# A minibinder for a Flavobacteriales DUF7793 protein

Our target is a DUF7793 domain-containing protein from a Flavobacteriales bacterium.

Target sequence: MTKITLNKATCHLLEEGVILVTYKNNVEIDINEVIEIRNTTHQLANGKAFVAIYDAGEDTLITKEAREISAKDGNITNRKAMAIIVKHLGQRIIANFFINLNKKIHPMKAFTNREDAVKWAKQFLDK

Starting binder, 67 residues: MPEDLDLSAEELREFYRLVAESSDADEMIEALSAFFRRVFPDASDEIFRKFLRFVRDEVEEYFAERR

Every structure and binding outcome here comes from a computer model, with nothing measured at the bench.

## Around the target's Gly90 and Ile93

We begin with alanine in place of the binder's Val19, which rests against the target's Leu89 and Gly90 from helix 1. Predicted affinity after this substitution is reduced. Alanine only grazes Gly90 and lets go of Leu89, and contacts shift elsewhere too. It is probably too small to cover this patch.

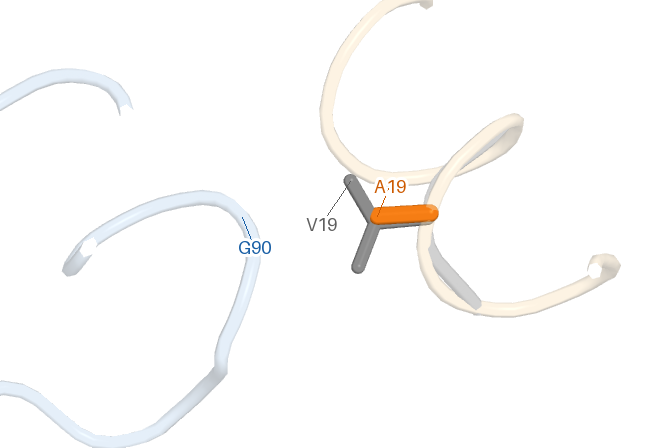
Alanine in place of Val19 near Gly90, the old binder overlaid on the new pose, with the old side chain gray, the new one orange and target residues blue. Here and below, any dashes link polar atoms that lie close in one sampled model; some don't hold up in repeat predictions, and the text doesn't count them.

Now try isoleucine in place of Val55, a helix 3 residue that brushes the target's Ile93. I'd call this a predicted winner, and it becomes the baseline. The contact with Ile93 remains light, so the contacts don't explain the gain. Perhaps the extra carbon fills space at the edge of the binder's core.

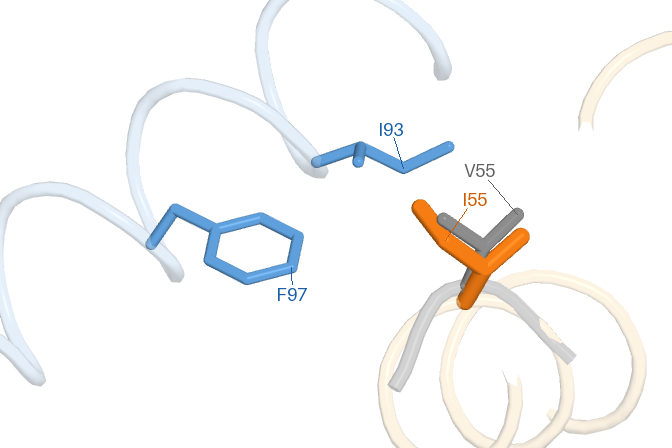
Isoleucine in place of Val55, with the target's Ile93 and Phe97.

Back beside the target's Leu89 and Gly90, we put leucine in place of Val19. This gives a modelled affinity that is severely compromised. Leucine holds Leu89 but loses Gly90. Taken with alanine, this suggests a snug site that suits the size and branching of valine.

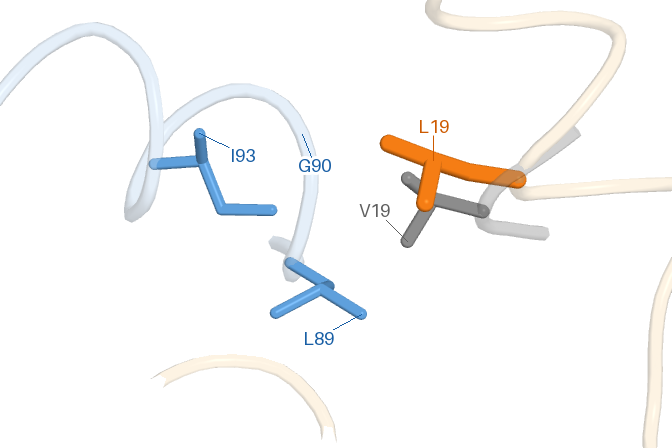
Leucine in place of Val19, with the target's Leu89, Gly90 and Ile93.

The next trial pairs tyrosine in place of Phe15 with glutamate in place of Phe51. Phe15 lies across the target's Gly90, Ile93 and Ile94, while Phe51 meets its Phe97. Introducing the pair sharply decreases predicted affinity. Tyrosine hydrogen-bonds to the Gly90 backbone but gives up Ile93, and glutamate finds no lasting partner. Both bring polar groups to a greasy surface, so either could be responsible.

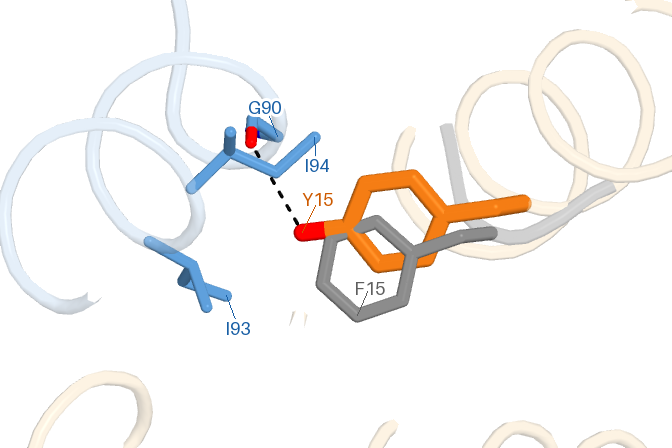
Tyrosine in place of Phe15, with the target's Gly90, Ile93 and Ile94.

## The charged borders

Consider isoleucine in place of Arg13, which forms a salt bridge with the target's Glu28 and leans on its Leu61. With this substitution, modelled binding appears diminished. Isoleucine keeps the Leu61 contact but cannot pair with Glu28. Arginine likely suits this spot because it offers both a carbon stem and a positive tip.

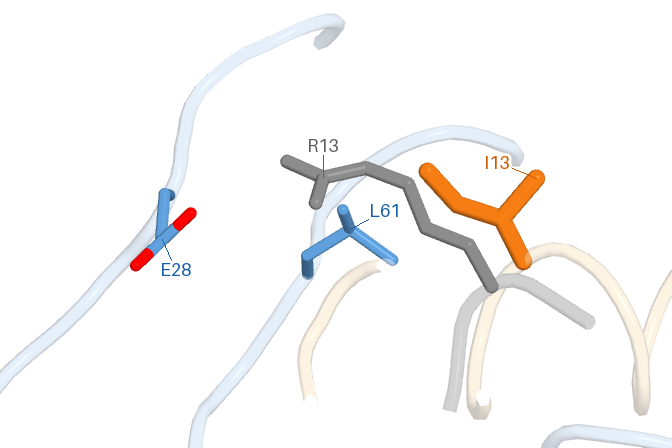
Isoleucine in place of Arg13, with the target's Glu28 and Leu61.

Across the interface, we try alanine in place of Glu58. This glutamate makes a salt bridge to the target's Arg92 and lies against its Asn96, sharing a hydrogen bond. The predicted outcome is a decline. Alanine merely skims Leu89, Ile93 and Asn96, and losing the polar interactions is the likely cost.

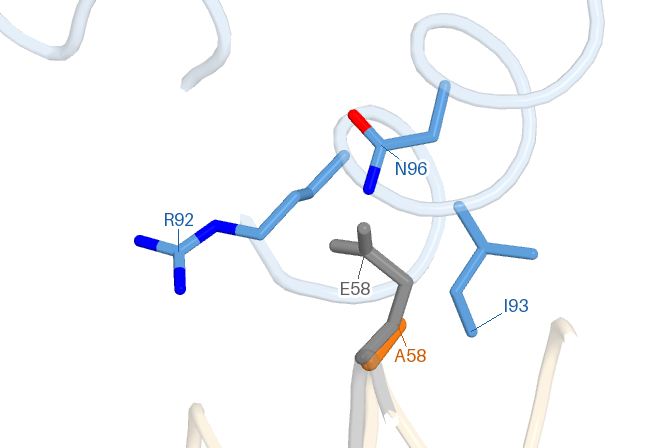
Alanine in place of Glu58, with the target's Arg92, Ile93 and Asn96.

## The binder's opening loop and the surface around target Ile94

Here is phenylalanine in place of Leu7, a loop residue in faint contact with the target's Lys64. Computed affinity is essentially unchanged, so the baseline stays. The new ring settles against the target's Ile94, but the binder's Phe51 loses its hold on Phe97. One hydrophobic contact may simply be traded for another.

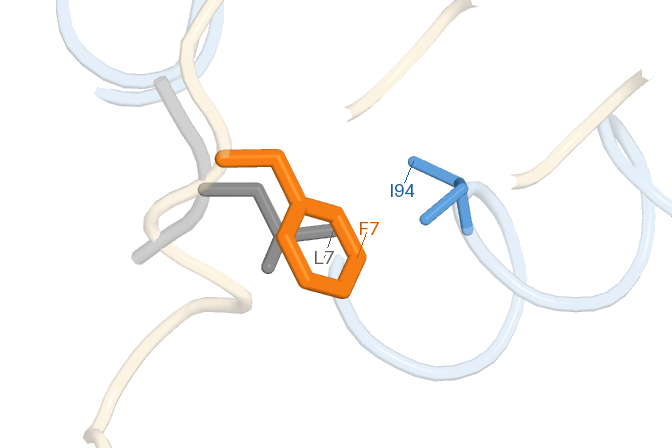
Phenylalanine in place of Leu7, with the target's Ile94.

Now take isoleucine in place of Leu12, together with methionine in place of Phe15. Leu12 touches the target's Leu61 and Ile94, and Phe15 covers Gly90, Ile93 and Ile94. I'd call this pair a heavy predicted loser. Both new residues keep their partners, yet the binder's Tyr16 slips off Ile94 and its Val19 off Gly90. Altered shapes may disturb how helix 1 sits, though we can't say which substitution is to blame.

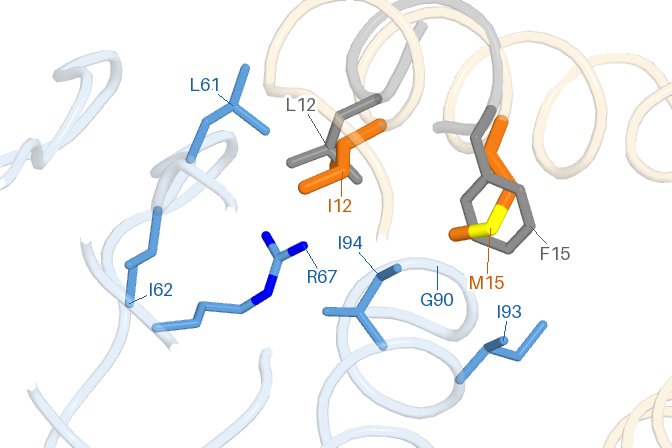
Isoleucine in place of Leu12 and methionine in place of Phe15, with target residues including Leu61, Gly90, Ile93 and Ile94.

We then combine methionine in place of Leu7 with glutamate in place of Ile55. The old residues lightly touch the target's Lys64 and Ile93, respectively. Together, the substitutions give a predicted affinity that is badly compromised. The model cannot place the binder reliably, so there are no new contacts to read. I suspect the charge at a hydrophobic position, but this trial doesn't isolate it.

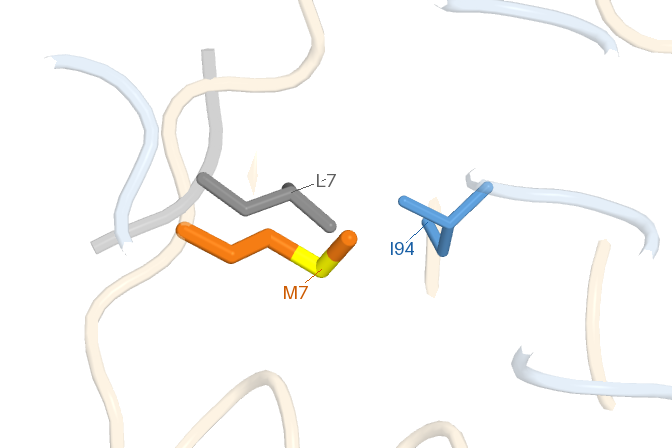
Methionine in place of Leu7, with the target's Ile94.

What about isoleucine in place of Phe15 alone, over the target's Gly90, Ile93 and Ile94? Introducing it greatly decreases the expected affinity. Again no trustworthy binding position emerges, and here a single substitution is responsible. Glycine leaves a hollow on the target helix, which a flat ring plausibly covers better than a short, branched chain.

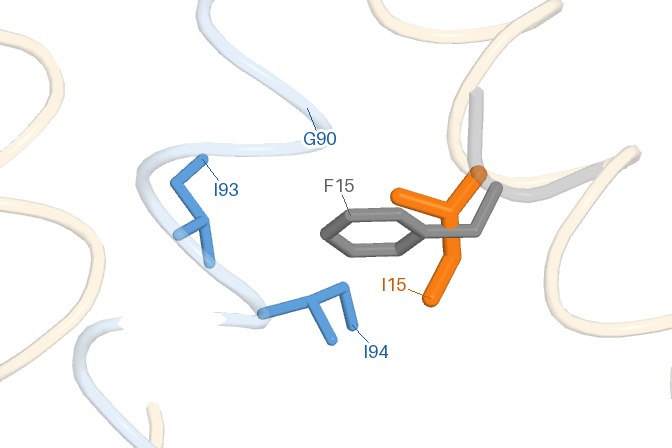
Isoleucine in place of Phe15, overlaid on the earlier design's pose, with the target's Gly90, Ile93 and Ile94.

Next comes lysine in place of Leu5, with phenylalanine in place of Leu32. In the baseline, Leu5 nestles against the target's Ile94 and Phe97, while Leu32 in helix 2 has no persistent contact with the target. With both present, predicted binding appears greatly diminished. The model settles on no dependable arrangement. Lysine may be unwelcome on that hydrophobic patch, or the larger ring may crowd the binder's core.

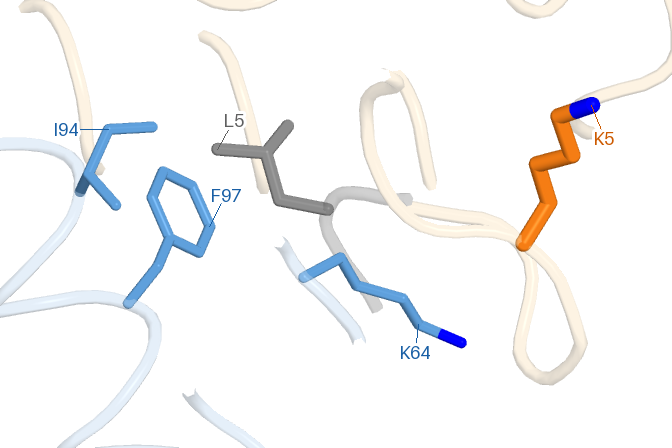
Lysine in place of Leu5, overlaid on the earlier design's pose, with the target's Lys64, Ile94 and Phe97.

We make another double change: phenylalanine in place of Pro2, and tryptophan in place of Phe15. Pro2 grazes the target's Leu101, and Phe15 sits on Gly90, Ile93 and Ile94. The computed outcome is a decline. Phe2 only brushes Phe97 and Leu101, while tryptophan keeps the old partners and hydrogen-bonds to the Gly90 backbone. The binder's loop gains polar links to the target's Arg67, but its Leu12, Tyr16 and Phe51 each lose hydrophobic contact. The bulkier ring may be displacing them, although Phe2 could contribute.

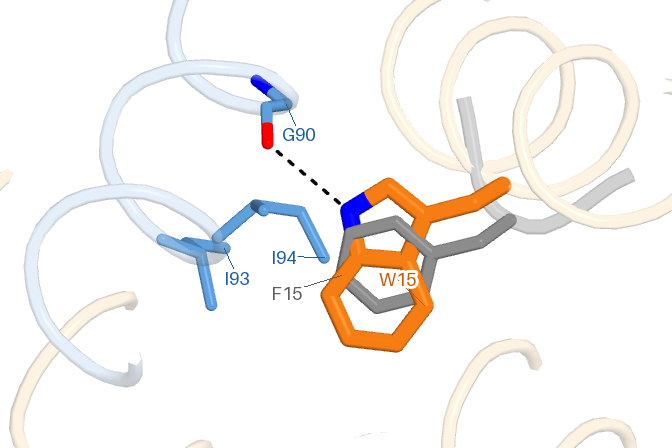
Tryptophan in place of Phe15, with the target's Gly90, Ile93 and Ile94.

## The start of helix 1 and the binder's N-terminus

Let's put proline in place of Ala9, which just reaches the target's Glu28 and Leu61. Predicted affinity is improved, and this design becomes the baseline. Proline sits more firmly against Glu28. It also fits well in the first turn of a helix, so it may steady helix 1.

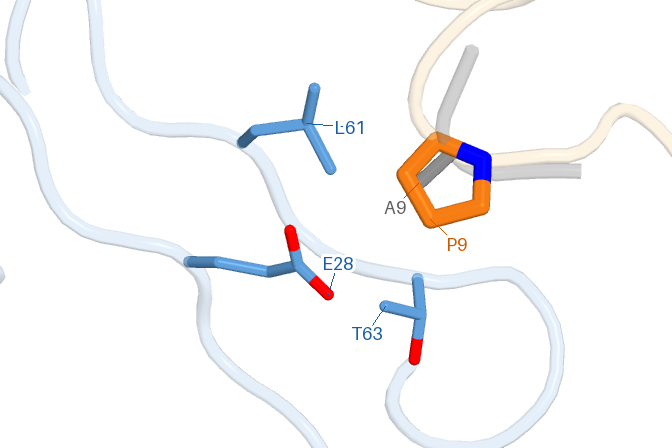
Proline in place of Ala9, with the target's Glu28, Leu61 and Thr63.

Now we try valine in place of Pro2, with methionine in place of Leu52. Pro2 at this point skims the target's Phe97, and Leu52 makes no regular contact with the target. I'd call the pair a winner for modelled binding, and both substitutions join the baseline. Valine still only skims Phe97 and methionine stays off the target, but the binder's Phe54 gains contact with Ile93. A small adjustment of helix 3 could be the reason, though neither substitution can take the credit alone.

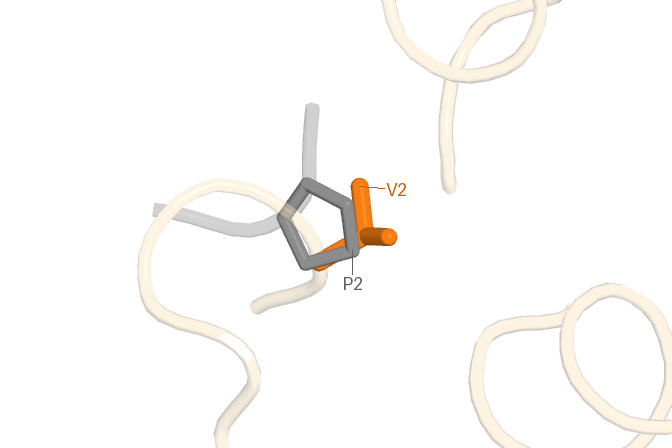
Valine in place of Pro2, with no target residue near enough to be drawn.

Then comes isoleucine in place of Val2, still at the fringe of the target's Phe97. This gives a predicted affinity that is roughly conserved, so we keep valine. The contact remains glancing, and the extra carbon probably has little to bury itself against.

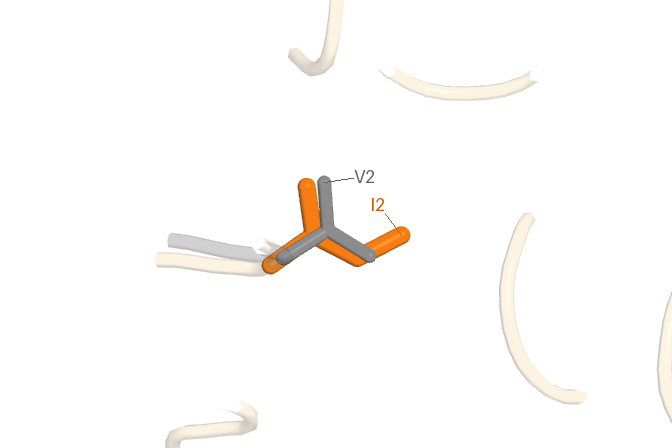
Isoleucine in place of Val2, with no target residue near enough to be drawn.

Consider leucine in place of Glu3, along with asparagine in place of Phe15. Glu3 lightly touches the target's Phe97 and Leu101, while Phe15 covers Gly90, Ile93 and Ile94. Introducing the pair steeply decreases computed affinity. The binder adopts a different pose, where Leu3 meets the target's Phe98 and its backbone hydrogen-bonds to Arg67, and Asn15 holds nothing consistently. Losing the ring is a plausible cause, given the earlier trials, but Leu3 may share in it.

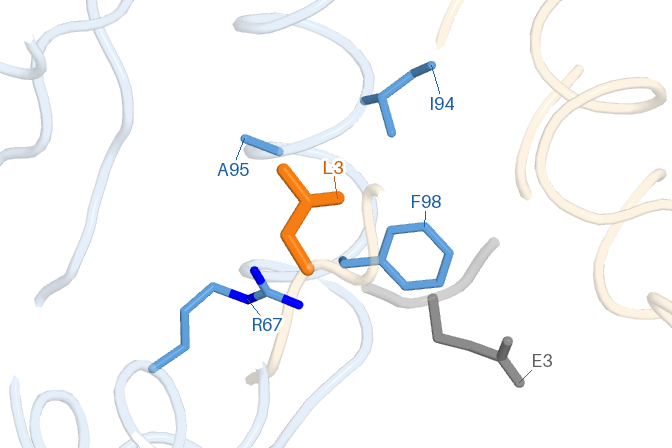
Leucine in place of Glu3, the old binder overlaid on the new pose, with the target's Arg67, Ile94, Ala95 and Phe98.

## The interface as a whole

The best design carries valine in place of Pro2, proline in place of Ala9, methionine in place of Leu52 and isoleucine in place of Val55. It is predicted to bind far better than the starting binder, and the model is confident in its interface.

Final sequence: MVEDLDLSPEELREFYRLVAESSDADEMIEALSAFFRRVFPDASDEIFRKFMRFIRDEVEEYFAERR

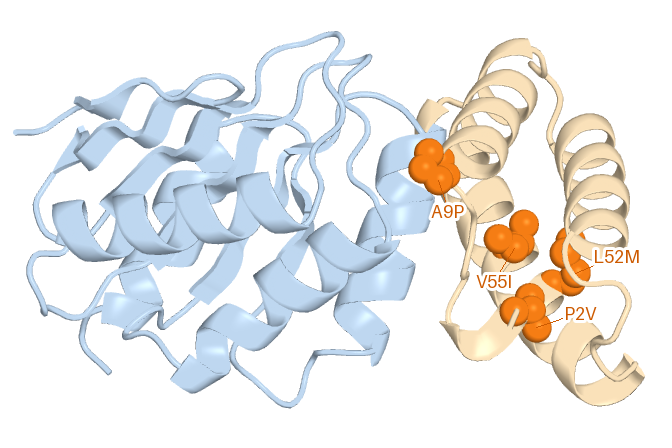
The final complex, with the target pale blue, the binder pale orange and the side chains that differ from the start as orange spheres.

So what does this target want? The predictions favor close hydrophobic cover along its helix from Leu89 to Phe97. At the center, they favor the binder's Phe15 over Gly90, Ile93 and Ile94, with the compact Val19 beside it. Every variant without Phe15 fares worse, though only isoleucine is tried alone. The binder's Leu5, Leu12, Tyr16, Met28, Phe51, Phe54 and Tyr62 complete the cover, but none is tested by itself.

At the borders, the predictions favor complementary charge: the binder's Arg13 for the target's Glu28, and its Glu58 for Arg92 and Asn96, with the untested Glu61 and Glu65 also pairing with Arg92. The gains come from modest changes around this center, including isoleucine at binder position 55 and proline at the start of helix 1.

The predictions argue against shrinking or enlarging Val19, removing the salt bridges of Arg13 or Glu58, or trading Phe15 for another shape, even one that adds a hydrogen bond. More tentatively, since those substitutions come in pairs, they favor keeping charge away from binder positions 5, 51 and 55.